Engineer: The target is antibiotic biosynthesis monooxygenase from Pseudoxanthomonas: MYPDTPPTSVSYRYGLATFIKVQEGARDAFIDVLGEVATVACQTPGCLDYIISLVPGEPHGVFVTEFWRSIDDQRGALHRPEIVALIERCSPLIDRVEQRALEPVA

The starting binder is a nanobody, numbered sequentially along its chain: EVQLVESGGGVVQPGGSLRLSCAASGFTSDEYFAYWYRQAAGIERELIATITLGDTLKYVDSVKGRFTISRDNSENTMYLQMNSLRAEDTGLYYCARLDIDGQISMYWGQGTLVTVSS

Analyst: All structures and binding outcomes here are computed, not measured.

Engineer: The first trial makes binder edits F33E, T52A and I104A. F33 rests on target V84, I87 and E88, T52 on target E88, and I104 on target L78, with a backbone hydrogen bond to target Q99. Would you expect these edits to help engagement?

Analyst: No, they should greatly hinder it. No reliable pose emerges, but losing hydrophobic bulk and placing an acid near target E88 could both hurt.

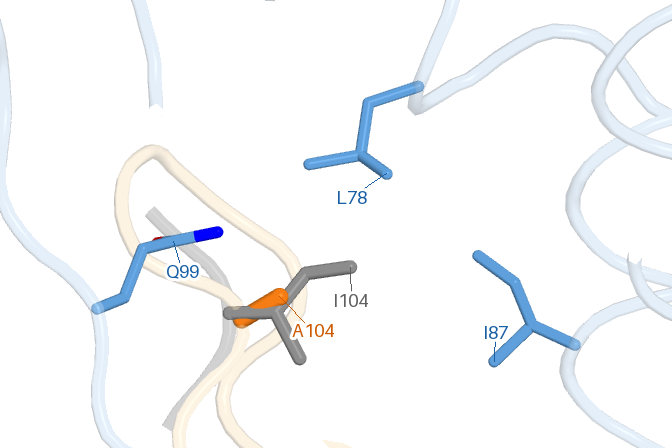
I104A overlaid on the earlier pose near target L78, I87 and Q99, with the old side chain gray, the new one orange and target residues blue. These views use one predicted model apiece and draw its polar contacts as dashes; the text follows the consensus of the predictions, so the two can differ.

Engineer: Would the starting binder bind better or worse with F33L and I104S at two of those contacts?

Analyst: Far worse, the prediction says, again with no dependable pose. Serine may be too small and polar for target L78, though either edit could be responsible.

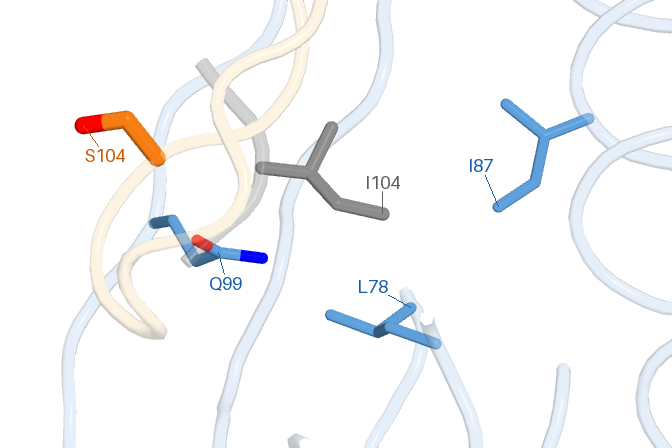
I104S beside target L78, I87 and Q99.

Engineer: In CDR3, binder Q103 lies against target L16 and Q99. Does Q103L gain or lose predicted affinity?

Analyst: It gains predicted affinity and becomes the baseline. Leucine meets target Q99 and R100, and binder I104 now also leans on Q99. Leucine probably suits the nonpolar stretches of those long side chains.

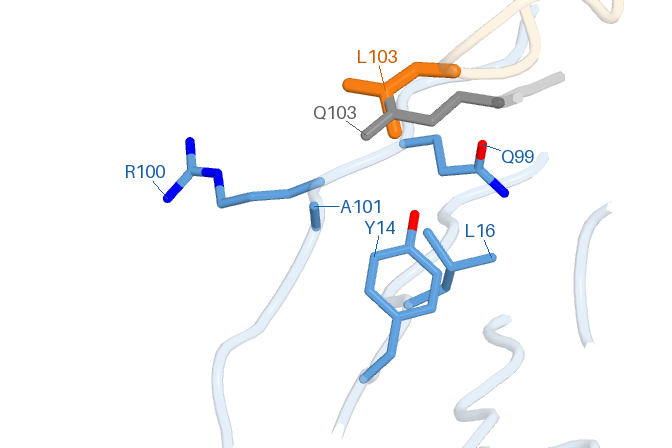
Q103L beside target L16, Q99 and R100.

Engineer: Next come F33L, in CDR1 facing target V84, I87 and E88, and D101Q, which removes a CDR3 salt bridge to target R75. Should they strengthen binding?

Analyst: Yes, modelled binding strengthens, and both are kept. Binder L33 retains only target E88, and Q101 just grazes R75. Binder L53 gains a backbone hydrogen bond to E88, while binder K58 loses its salt bridge there. These contacts don't clearly explain the gain, but the result points to I104S as the earlier problem.

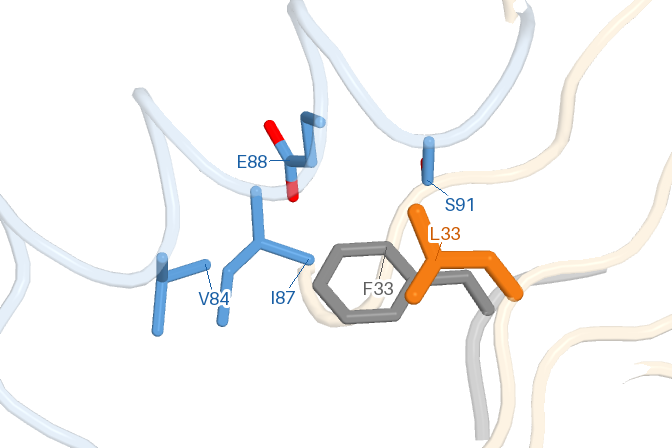
F33L beside target V84, I87 and E88.

Engineer: Now L33F, L53N and G102H. Binder L33 touches target E88, L53 in CDR2 touches target V84 and E88, and G102's backbone bonds to target R75. Do the edits weaken the modelled interaction?

Analyst: Yes, it is predicted to weaken, so the baseline stays. Phenylalanine recovers its old contacts, but binder N53 and H102 only brush the target. Losing leucine's hold on the helix may outweigh that recovery.

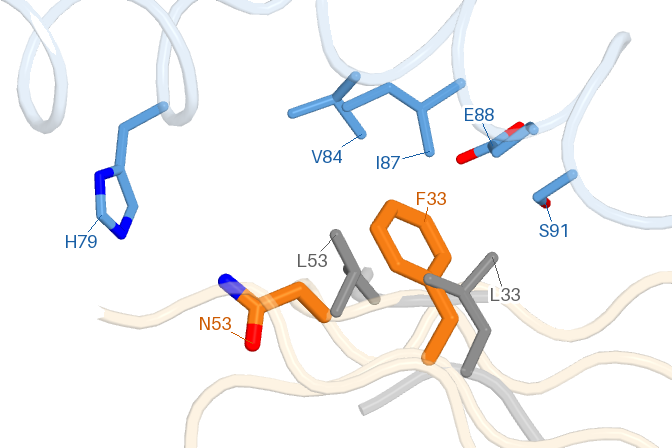
L33F and L53N near target H79, V84, I87 and E88.

Engineer: Binder T52 sits against target E88, and G102 still bonds to target R75. Should T52R with G102I bring stronger binding than the baseline's?

Analyst: No, computed binding weakens sharply. Arginine might seem to suit E88, but without a trustworthy pose, crowding at either site is only a guess.

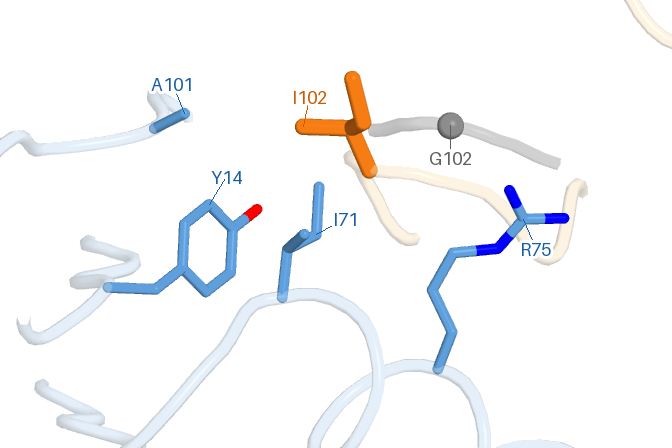
G102I near target Y14, I71 and R75.

Engineer: Would you expect T52K and I104T to help? Binder T52 meets target E88, while I104 rests on target Q99 and bonds to it through the backbone.

Analyst: No, they should badly hinder engagement, and the binder's placement is uncertain. Lysine may be too long, or threonine too polar.

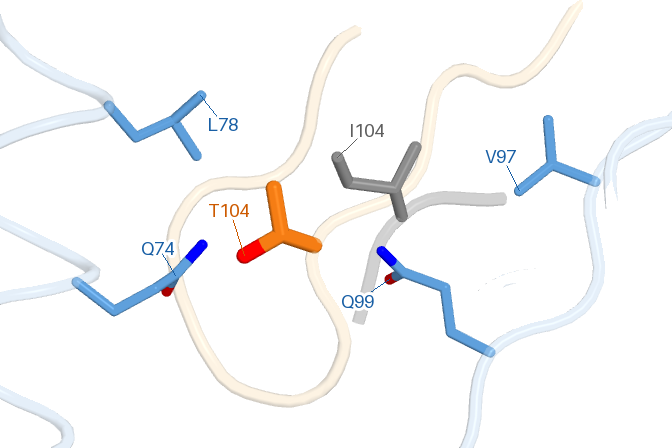
I104T near target L78, V97 and Q99.

Engineer: Binder E31 pairs with target R75 and H79, G54 skims target E88, and L103 covers target Q99. Would binding be better or worse after E31S, G54Y and L103N?

Analyst: Much worse, as modelled. Binder Y54 reaches target P81 and the H79 backbone, and binder N103 hydrogen-bonds to R75. However, S31 gives up the glutamate's salt bridge and hydrogen bond. Removing the helpful leucine plausibly adds to the cost.

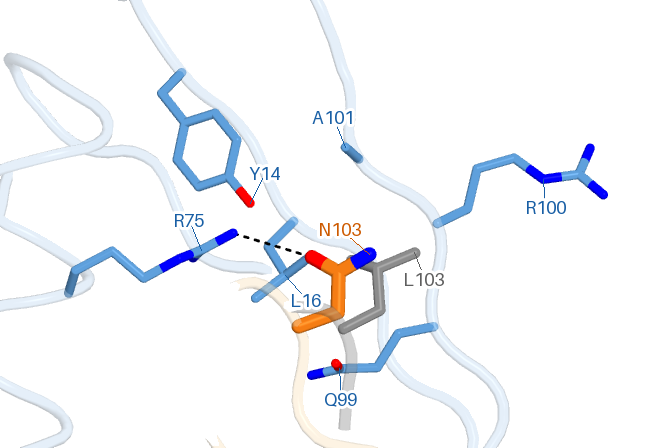
L103N near target R75, Q99 and R100.

Engineer: Binder Y35 hydrogen-bonds to target S91, and L103 lies on target Q99. Does the Y35N, L103I variant gain or lose predicted affinity?

Analyst: It is predicted to lose a great deal, with no settled pose. Asparagine may fall short of S91, and isoleucine's earlier branching may fit the strand poorly.

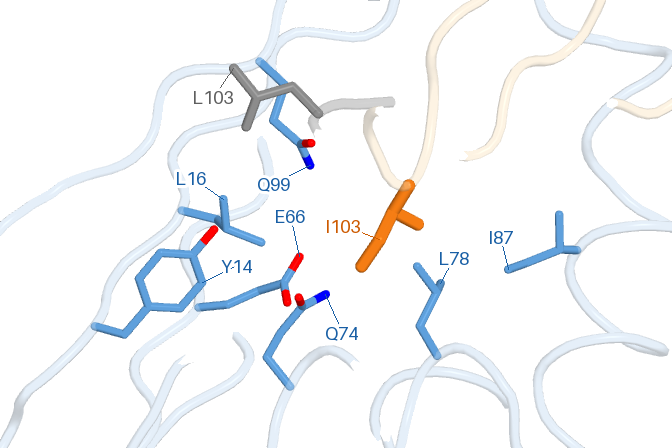
L103I overlaid on the earlier pose near target L16, L78 and Q99.

Engineer: Should E31S, Q101E and G102K strengthen binding? All three sites face target R75: binder E31 forms a salt bridge, Q101 grazes it, and G102 offers a backbone bond.

Analyst: No, expected binding gets far weaker. Binder S31 has no stable contact, and E101 and K102 hardly reach R75. The new acid apparently fails to replace the lost one, and lysine may be repelled by the arginine.

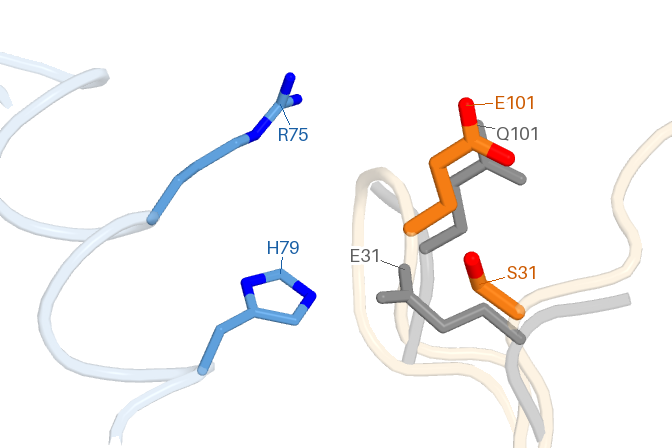
E31S and Q101E near target R75 and H79.

Engineer: Next are L33Y, G54L and Q101F. Binder L33 rests on target E88, G54 skims it, and Q101 grazes target R75. Do they weaken the modelled interaction?

Analyst: No, it is predicted to tighten, and all three enter the baseline. Binder Y33 covers target V84 and I87, L54 covers target P81 and V84, and F101 stays marginal. Framework Y37 and L47 pick up target S91, though binder E31 loosens from H79. Better coverage of the helix's hydrophobic face is a likely reason, but no edit is isolated.

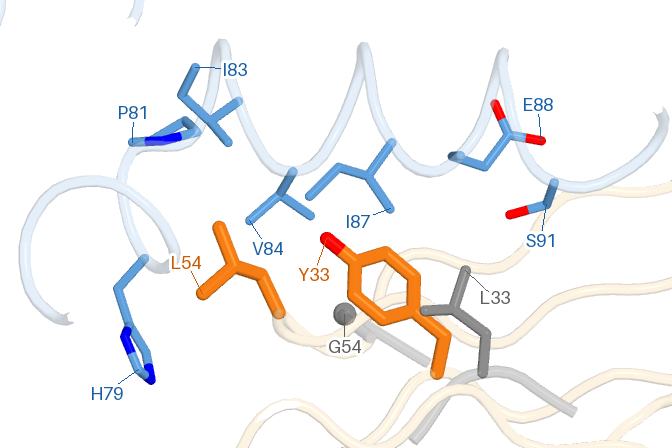
L33Y and G54L near target P81, V84 and I87.

Engineer: Binder Y33 now covers target V84 and I87, Y35 holds target S91, and G102 brushes target R75 and Q99. Should Y33V, Y35S and G102Y bring stronger binding?

Analyst: No, predicted binding falls steeply. Binder Y102 finds target I71, but V33 and S35 largely let go, and the framework loses target S91. The smaller side chains probably cannot span the gap.

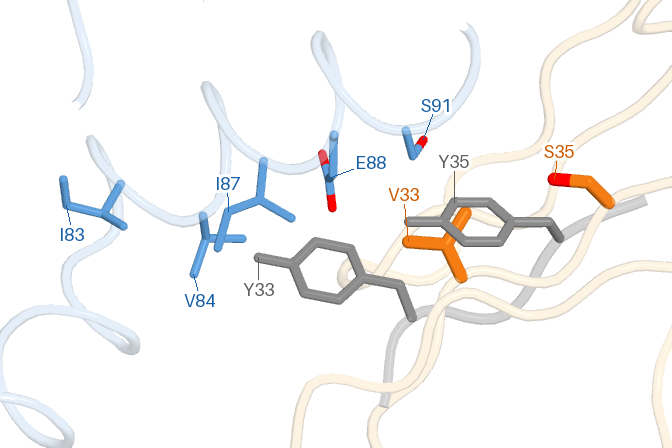
Y33V and Y35S near target V84, I87 and S91.

Engineer: Would you expect Y33F, G102P and L103F to help? They change two of those sites plus binder L103, currently across target Q99, R100 and A101.

Analyst: No, they should strongly hinder engagement. Binder F33 still covers the helix, P102's backbone bonds to target R75, and F103 meets target L16, Q99 and A101. Framework contacts with target S91 disappear, but the contacts don't readily explain so large a drop.

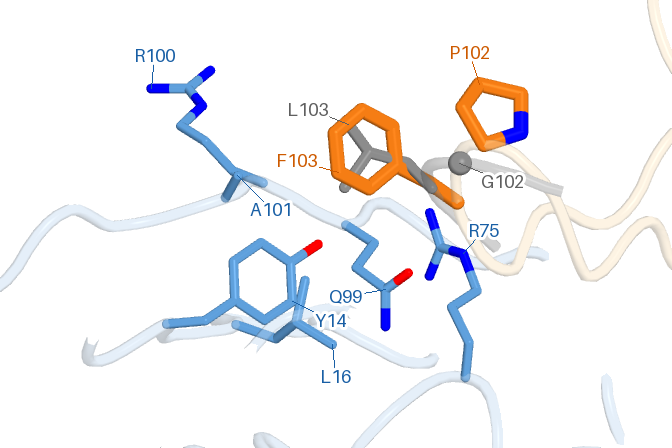
L103F and G102P near target L16, R75 and Q99.

Engineer: Binder E31 skims target H79, L54 covers target P81 and V84, and I100 rests on target L78. Would binding be better or worse after E31D, L54S and I100V?

Analyst: Far worse, by prediction. Binder D31 and S54 make no lasting contact, and V100 scarcely reaches L78. Lost hydrophobic packing is the likely cost.

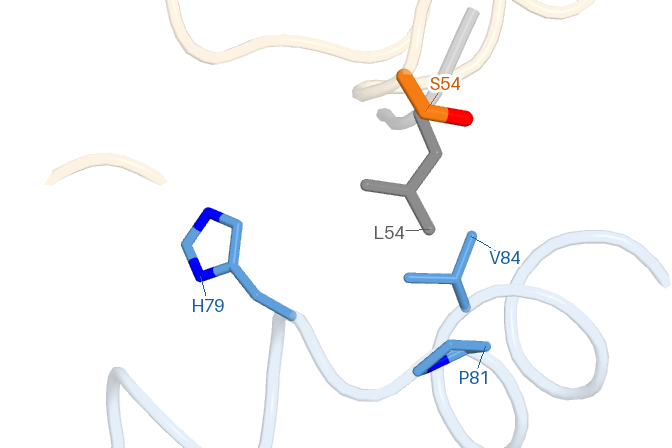
L54S near target H79, P81 and V84.

Engineer: In CDR3, L98 brushes target I87 and V97, L103 spans target Q99 to A101, and M106 sits on V97. Do L98V, L103Y and M106W raise or lower predicted affinity?

Analyst: Predicted affinity drops heavily, and no convincing pose remains. The large aromatics may crowd the target strand.

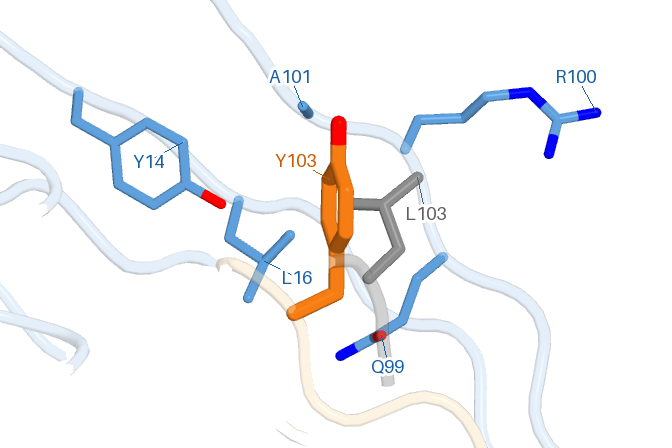
L103Y near target Q99, R100 and A101.

Engineer: Should M106F alone, at that contact with target V97, strengthen binding?

Analyst: No, computed binding gets weaker. Phenylalanine touches target I94 as well as V97, but framework R45 loses its salt bridge to target D95, and L47 leaves target S91. The rigid ring may shift the binder where flexible methionine adapts.

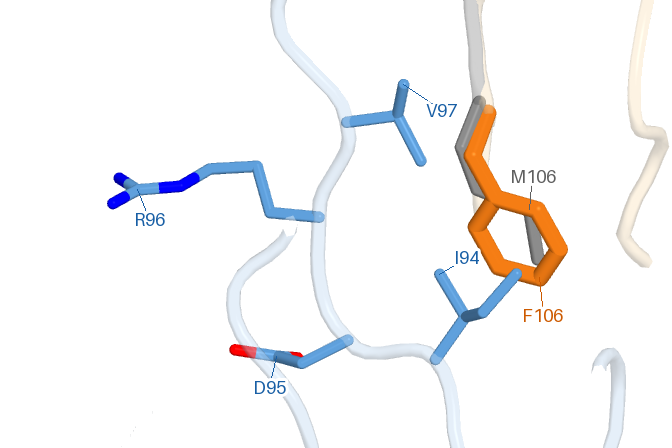
M106F near target I94, D95 and V97.

Engineer: Binder I104 contacts target L78 and Q99. Does I104V weaken the modelled interaction?

Analyst: Yes, it is predicted to weaken. Valine keeps the packing and backbone bond at Q99 but loses L78, suggesting that isoleucine's extra carbon provides useful reach.

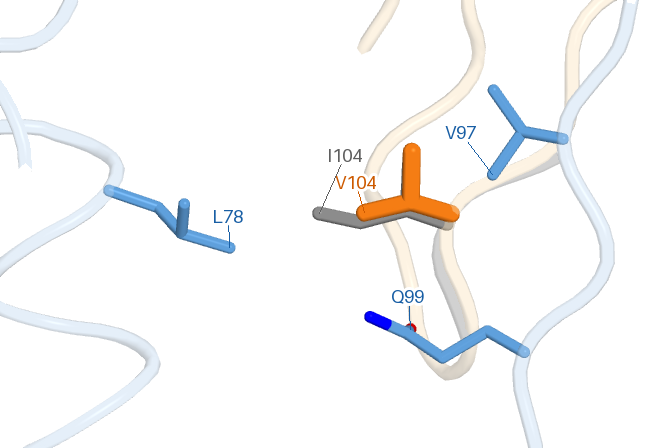
I104V near target L78, V97 and Q99.

Engineer: Which design is best overall?

Analyst: The one carrying F33Y, G54L, D101F and Q103L, predicted to bind far better than the start: EVQLVESGGGVVQPGGSLRLSCAASGFTSDEYYAYWYRQAAGIERELIATITLLDTLKYVDSVKGRFTISRDNSENTMYLQMNSLRAEDTGLYYCARLDIFGLISMYWGQGTLVTVSS

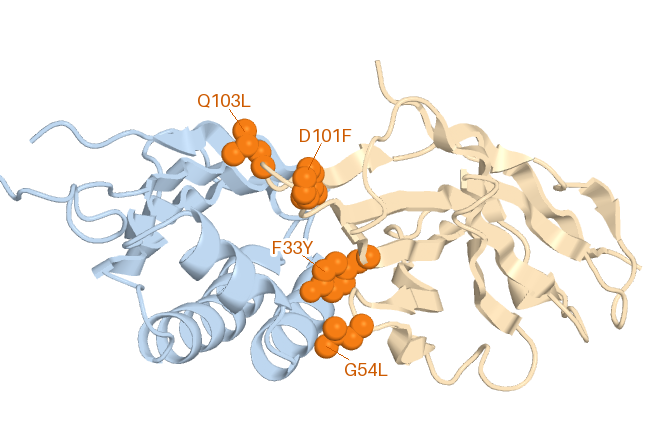
The final complex, with the target pale blue, the binder pale orange and side chains changed from the start as orange spheres.

Engineer: What does this target want from a binder?

Analyst: The predictions favor hydrophobic coverage of its helices and neighboring strand. Binder Y33, L53 and L54 cover the patch around target P81, V84 and I87, while binder I100 and I104 reach target L78. Along the strand, single edits support leucine over glutamine at binder 103, isoleucine over valine at 104, and methionine over phenylalanine at 106. Polar anchors complete the interface: binder Y35 and Y37 to target S91, and binder R45 and W108 to target D95.

The predictions disfavor shortening binder I104 or putting an aromatic at 106. Less certainly, since these edits come in combinations, they also disfavor shrinking Y35, shortening E31, adding positive charge at 52, making 53 or 54 small and polar, and replacing G102.